# Substitutions in a minibinder against a Hyphomonas MarR regulator

The binder covers a mostly helical surface where aliphatic side chains and tyrosines lie among arginines and polar loop residues. That surface belongs to the target, a MarR family winged helix-turn-helix transcriptional regulator from Hyphomonas.

Target sequence: MRAAEEARHKAGLSRPELQILMAIRYTPGQTVGDLRDSLSMTVPTFARIIGELDKRGLIEREREQASDKRRRTLTLSDAGTTLTTQITIVLRERLRLAYRAAGPDAVEGARKVMDALVK

Starting minibinder, 90 residues: MTREEVIEEIERDIIRLVRETGALDDALARFISALLAGFRRMENVEAARMAHRFAARTLEELGAAKANGEDKSEAYENLADAVIMIDLNS

Predicted complex (target, then binder):
């Protein structure tokens, strides 16, 4: 996880900021309240972080379709998408290296367990 | 539901979705192992449910790509991102 900390730090993001950006990107349609609950943040802390991400131009607020819901949802801006992509590229590579370091025996053991459970 | 019950439900659903994607390969085995271990570490039930929704969608996308003979690279990248999201929420 050291490389994850370095990539996040270079992007100028706290851990909670990255958590919020990743949640917005990959679990769309959540209300602001649902998102806060999923991340176990206090109202003041969550509001402060959302404000900072908004000020940096990394998120956008979207209205729901007029006919259905009166919930506010969040999306990433183009800049937010670019920034999260830059970070996840680094993290994906570190994940691949960790699994290569574990070696083929660990992968084969996991495969045997998964095969038994799937059947 | 208790945390343990929620995690067990998530595990069952992930295993079902893996079964539906067809044969398990080395890449999928690595990511599924990481997902299951990651869910076991999560204390926040709502974070686990959030990560589960993304992982499930990603596995469905992988299954569709396999069935259609399409390139699977994006689906594997998204699956890796699911592991990352779980780690951030652990």
């Amino acid at each position: 996880m050291r490389a994850a900390e370095e990539a996040r730090h270079k992007a100028g993001l706290s851990r909670p900021e990255l958590q919020i950006l990743m949640a917005i990107r990959y679990t769309p349609g959540q209300t602001v309240g649902d998102l806060r609950d999923s991340l176990s943040m206090t109202v003041p802390t969550f509001a402060r972080i959302i404000g900072e991400l908004d000020k940096r131009g990394l998120i956008e607020r979207e209205r729901e379709q007029a006919s259905d819901k009166r919930r506010r949802t969040l999306t990433l801006s183009d800049a937010g998408t670019t920034l999260t992509t830059q970070i996840t590229i680094v993290l994906r590579e570190r994940l691949r290296l960790a699994y290569r370091a574990a070696g083929p025996d660990a992968v084969e053991g996991a495969r045997k367990v998964m095969d038994a459970l799937v059947k | 539901m208790t945390r343990e019950e929620v995690i067990e439900e998530i595990e069952r659903d992930i295993i079902r979705l893996v079964r539906e994607t067809g044969a398990l390969d080395d890449a999928l085995a690595r990511f599924i192992s990481a997902l299951l271990a990651g869910f076991r570490r999560m204390e926040n039930v709502e974070a686990a449910r959030m990560a589960h929704r993304f992982a499930a969608r990603t596995l469905e996308e992988l299954g569709a790509a396999k069935a259609n003979g399409e390139d699977k690279s994006e689906a594997y990248e998204n699956l890796a991102d699911a592991v990352i999201m779980i780690d951030l929420n652990s």

Every structure and every effect on binding here is computed, not measured. Each step is compared with the reference, the best design so far, beginning with the starting design. Residues belong to the binder unless marked as the target's.

## 1. M50P and L88T

Should I expect M50P with L88T to boost binding?

Prediction: No, expect a steep decline. In the reference, M50 on helix 3 rests against target A23, T27 and S38, while L88 on helix 4 meets target L18 and M22. The variant cannot be placed reliably. Proline may disrupt the helix and threonine offers less hydrophobic surface, but their effects cannot be separated.

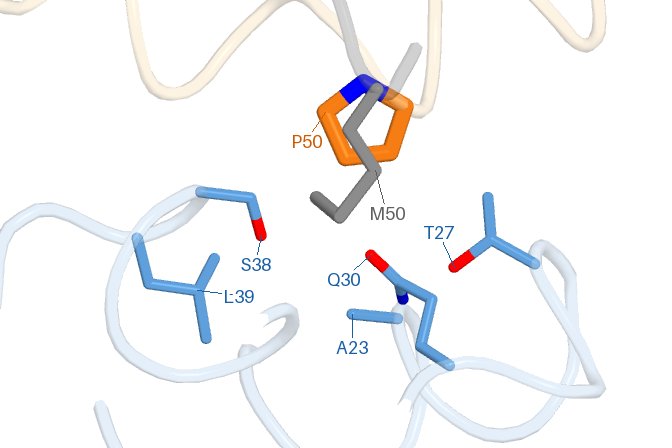
M50P beside target A23, T27, Q30, S38 and L39, with the old side chain gray, the new one orange and target residues blue. The close-ups each come from a single predicted structure, whose polar contacts are dashed; the text goes by what most predictions agree on, which may be fewer bonds.

## 2. E77R and V83F

Which tag fits E77R with V83F: better, worse or tie?

Prediction: Worse. On helix 4, E77 forms a salt bridge with target R92, and V83 touches target L95. No dependable pose emerges afterward. Repulsion between arginines or crowding by phenylalanine could be responsible.

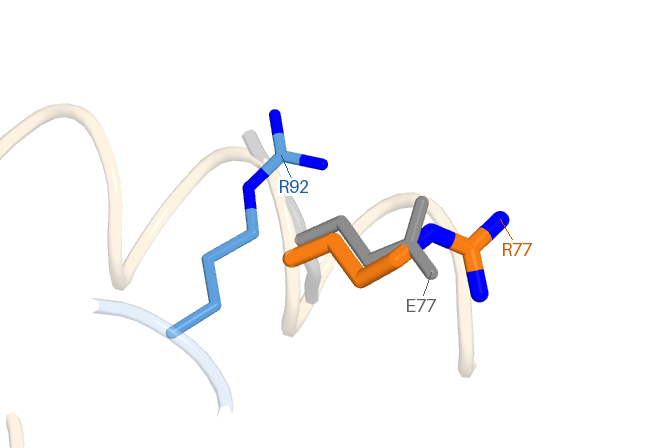
E77R beside target R92.

## 3. F54K

Could F54K cost the binder some of its grip?

Prediction: Yes, the grip loosens. F54 on helix 3 lies against target Y26, whereas lysine finds no lasting partner here. Other contacts also go, including R53's hydrogen bond to target Q30. Losing the tyrosine contact without a replacement plausibly contributes.

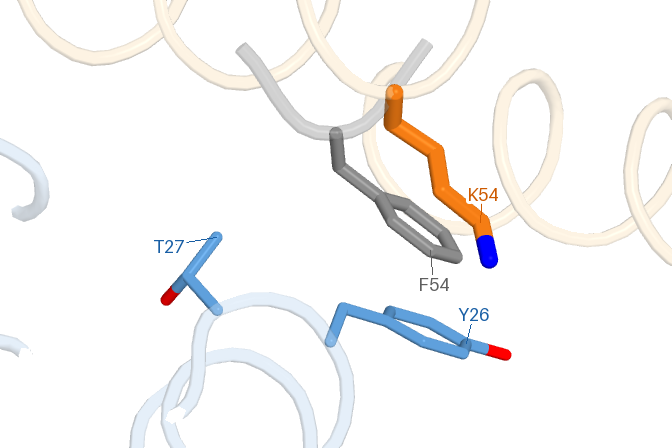
F54K beside target Y26 and T27.

## 4. I15R and D26E

Does I15R with D26E sacrifice binding strength?

Prediction: Yes, a great deal. I15 on helix 1 nestles against target L117 and V118, and D26 on helix 2 touches target V107. The variant's placement is uncertain. A charge probably suits the hydrophobic patch at position 15 poorly, though the longer glutamate may matter too.

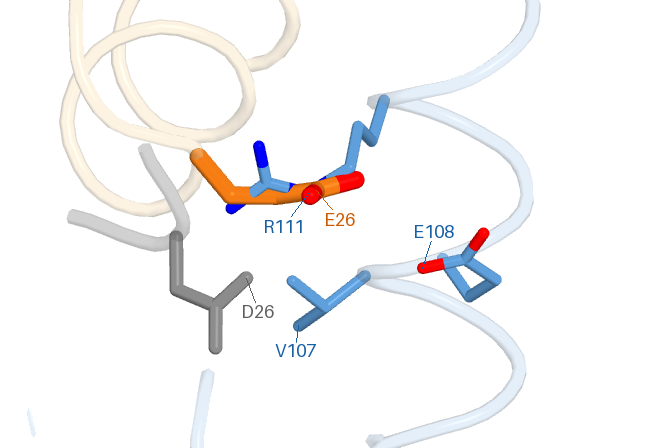
D26E laid onto the reference pose, beside target V107, E108 and R111.

## 5. I15L

Suppose I15L were present. Would this become a poorer binder?

Prediction: Yes, a poorer one. Leucine keeps the hydrophobic character that I15 presents to target L117 and V118, yet yields no trustworthy pose. The two differ in branching, which suggests that shape matters here.

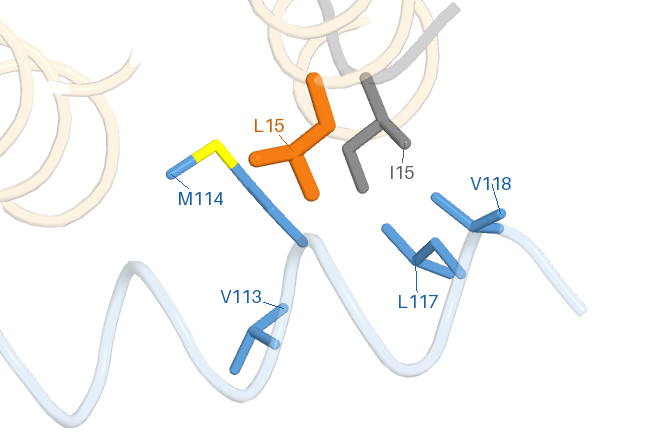
I15L beside target V113, M114, L117 and V118.

## 6. A34V and E77F

Should I expect A34V with E77F to improve binding?

Prediction: No, expect a decline. A34 on helix 2 sits against target Y99, and E77 pairs with target R92. Valine may crowd the tyrosine and phenylalanine cannot form a salt bridge, but without a reliable pose the cause stays open.

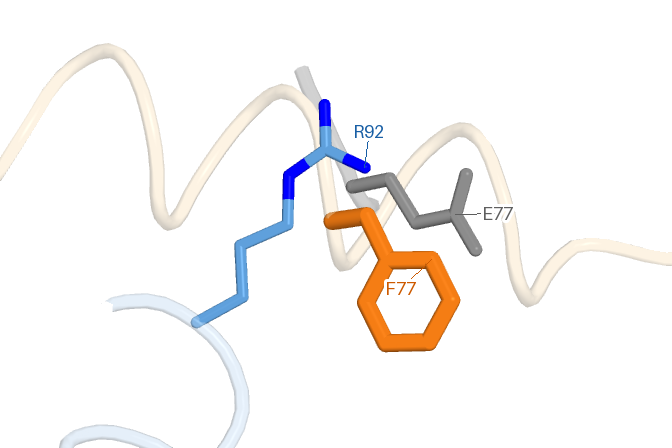
E77F beside target R92.

## 7. R19L and D25F

Is R19L with D25F better, worse or a tie?

Prediction: Much worse. R19 on helix 1 leans on target V118, while loop residue D25 has no regular partner. The variant has no convincing placement. Replacing two charged residues with hydrophobic ones may disturb this region, though the contacts do not show how.

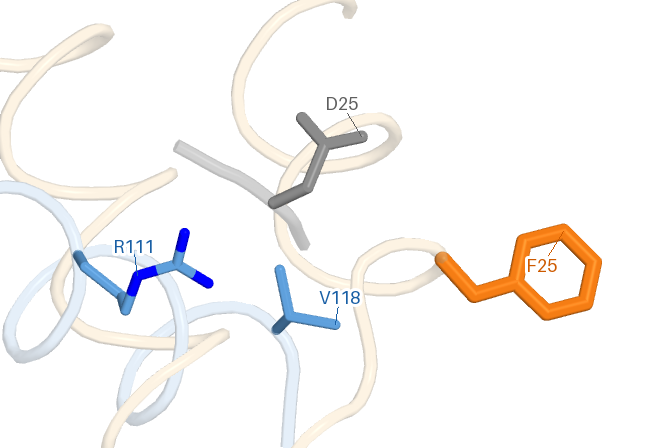
D25F laid onto the reference pose, beside target R111 and V118.

## 8. R30I and E46P

Could R30I with E46P weaken the binder's grip?

Prediction: No, the grip tightens. On helix 2, I30 keeps the arginine's contact with target Y99 and adds target V107, a natural partner for an aliphatic side chain. E46 only grazes target D37 and S38, whereas P46 settles against that serine, early in helix 3 where proline is generally tolerated. L24 and A29 gain contacts, while A34 loses one. Either substitution may be responsible, and both enter the reference.

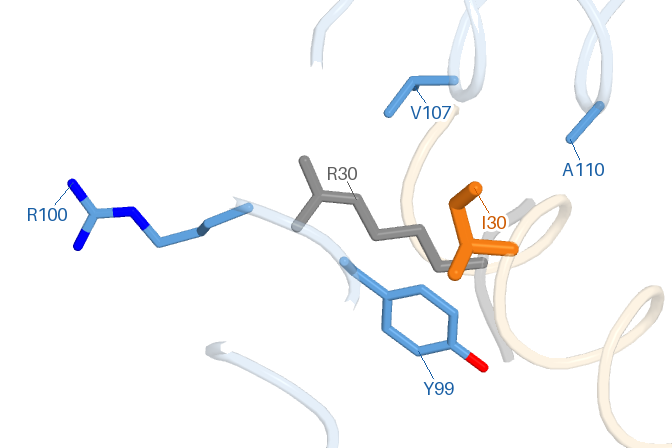
R30I beside target Y99, R100, V107 and A110.

## 9. I30L and F54R

Does I30L with F54R give up binding strength?

Prediction: Yes, strength falls sharply. L30 retains target Y99 and V107 and adds target A110, and R54 still lies against target Y26. These contacts do not explain the drop. Elsewhere, R57 loses its hydrogen bond to the backbone of target Y26, which may contribute.

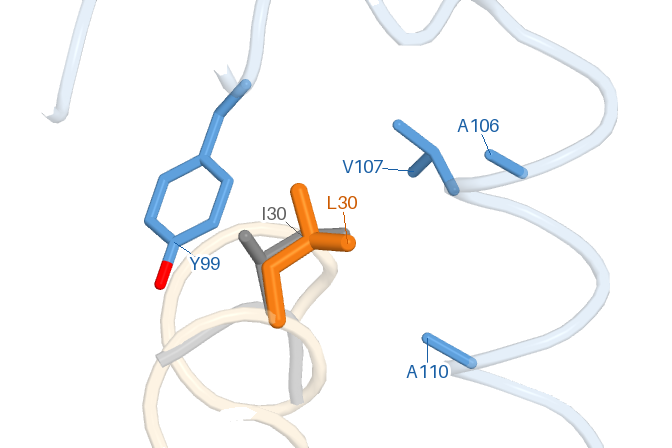
I30L beside target Y99, A106, V107 and A110.

## 10. L24D and E77L

Suppose L24D and E77L were present. Would the binder be poorer?

Prediction: Yes, far poorer. Loop residue L24 fits against target R111, M114 and D115, but aspartate holds none of them. V18 and R19 also lose contacts with target V118. L77 still touches target R92, so the loop is the likelier cause, though neither substitution is tested alone.

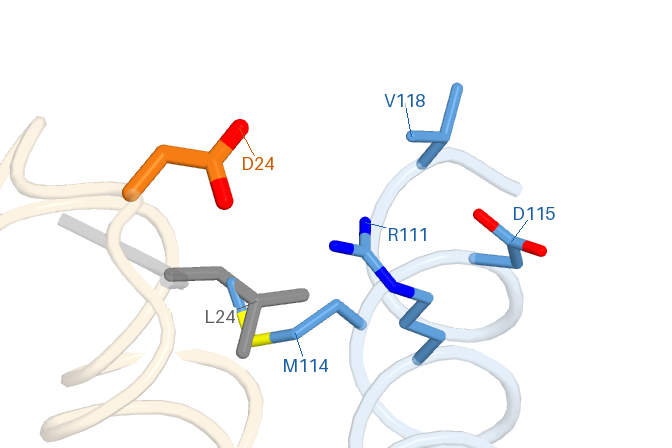
L24D beside target R111, M114, D115 and V118.

## 11. R57I

Should I expect a boost in binding from R57I?

Prediction: No, expect a large decline. R57 on helix 3 hydrogen-bonds to the backbone of target Y26. Isoleucine's shorter, nonpolar side chain cannot do so and makes no lasting contact, which probably accounts for part of the loss.

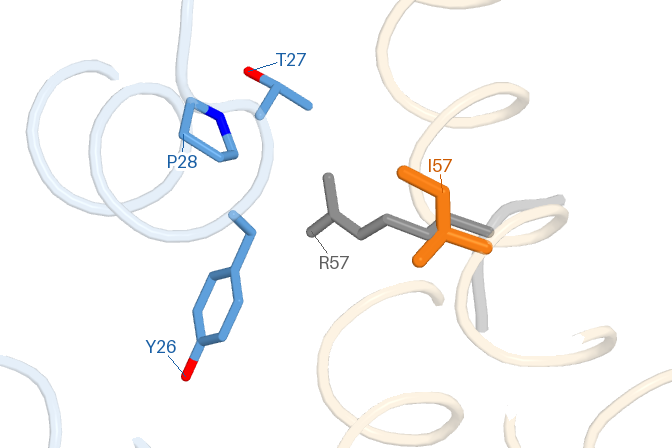
R57I beside target Y26, T27 and P28.

## 12. R57N

How should R57N be tagged: better, worse or tie?

Prediction: Worse. Asparagine also loses the bond to target Y26, although the penalty is smaller than with isoleucine. Polarity apparently does not suffice without arginine's reach.

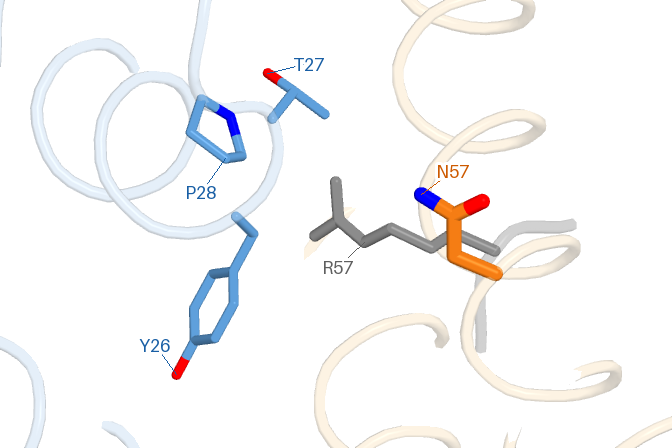
R57N beside target Y26, T27 and P28.

## 13. A51I

Could A51I cost the binder some hold on the target?

Prediction: No, the hold strengthens. Neither residue at this helix 3 position steadily touches the target. However, M85 now meets target M22, and S90 gains a backbone hydrogen bond with target R15. The larger side chain may act indirectly by adjusting how helix 4 sits. A51I joins the reference.

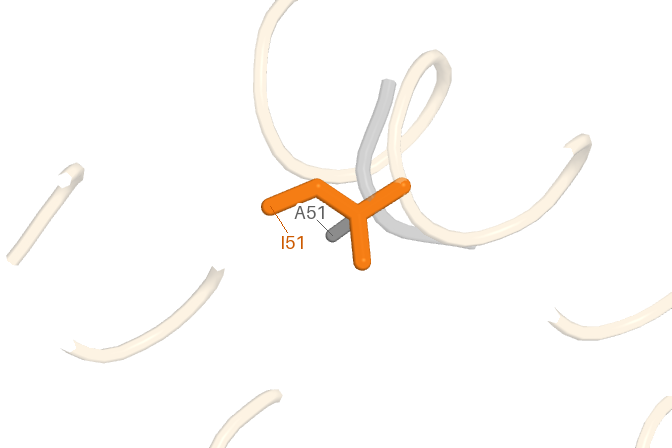
A51I, with no target residue near enough to draw.

## 14. R19M and M50T

Does R19M with M50T sacrifice binding strength?

Prediction: Yes, heavily. R19 hydrogen-bonds to the backbone of target V118, and M50 spans target A23, T27, S38 and L39. The variant's pose is unreliable. Methionine lacks arginine's hydrogen-bond donors and threonine lacks methionine's length, so either could be at fault.

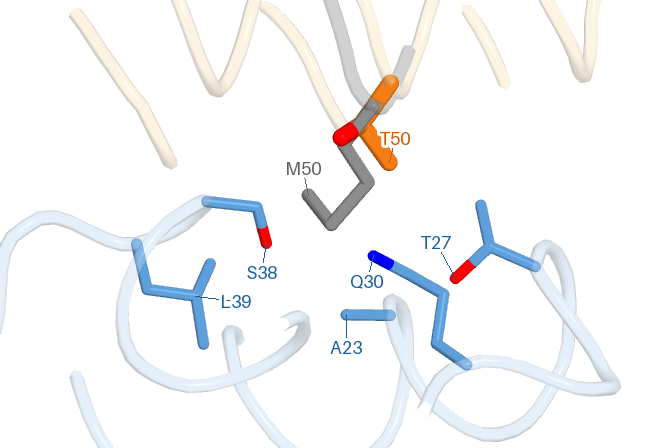
M50T beside target A23, T27, Q30, S38 and L39.

## 15. N44S and N89E

Suppose the design carried N44S and N89E. Would it bind less well?

Prediction: Yes, less well. Loop residue N44 hydrogen-bonds to target S40, while the shorter serine only brushes target S38 and S40. On helix 4, E89 preserves the asparagine's bond to target Q19. The lost loop bond is a plausible cause, but the added charge cannot be excluded.

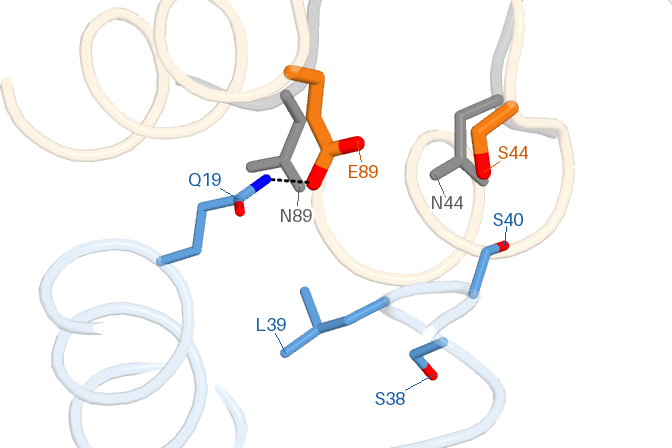
N89E and N44S with target Q19, S38, L39 and S40.

## 16. F31N and F54K

Should I expect F31N with F54K to boost binding?

Prediction: Yes, a boost is likely. On helix 2, F31 hardly reaches target L95, whereas N31 hydrogen-bonds to target Y99. K54 keeps the phenylalanine's contact with target Y26 and also bonds to its backbone. I51 gains a backbone hydrogen bond with that tyrosine, while D81 loses its bond to it.

F54K alone is unfavorable in step 3, so its effect may depend on F31N or the substitutions kept since, or F31N may outweigh a cost. Both are carried forward.

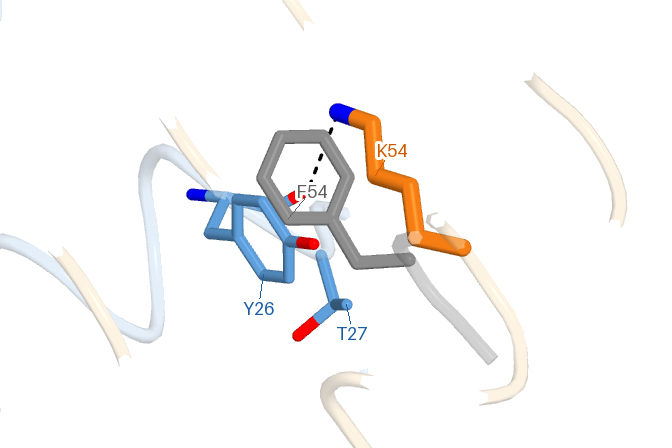
F54K beside target Y26 and T27.

## What does this target want from a binder?

The best design combines R30I, F31N, E46P, A51I and F54K. It is predicted to bind far better than the start, with a confidently modelled interface.

Final sequence: MTREEVIEEIERDIIRLVRETGALDDALAINISALLAGFRRMENVPAARMIHRKAARTLEELGAAKANGEDKSEAYENLADAVIMIDLNS

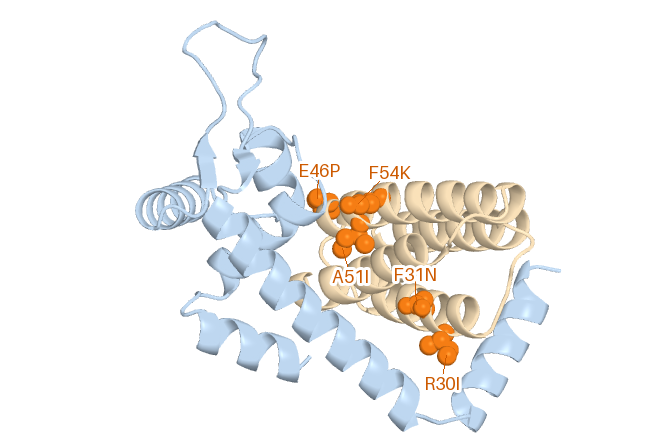
The final complex, with the target pale blue, the binder pale orange and side chains that differ from the start as orange spheres.

Along the target's C-terminal stretch, the predictions favor well-fitted hydrophobic side chains: I15 against target L117 and V118, L24 against target M114, and I30 against target Y99 and V107. Hydrogen bonds from R19 and N31 accompany them.

Around target Y26 and S38, they favor flexible, nonpolar M50, bulkier I51, and N44 and P46 at the approach to helix 3. K54 is favored only in the final combination. Arginine beats both alternatives at position 57, although it is not among the final contacts. Helix 4 supplies acidic E77 and D81 for target R92, with hydrophobic V83, I84, M85 and L88 alongside.

The predictions disfavor variants that put charge at 15 or 24, shorten M50, or replace R19 or E77, though that evidence comes from paired substitutions. Even isoleucine to leucine can lower predicted binding, so similar chemistry is no guarantee of a similar fit.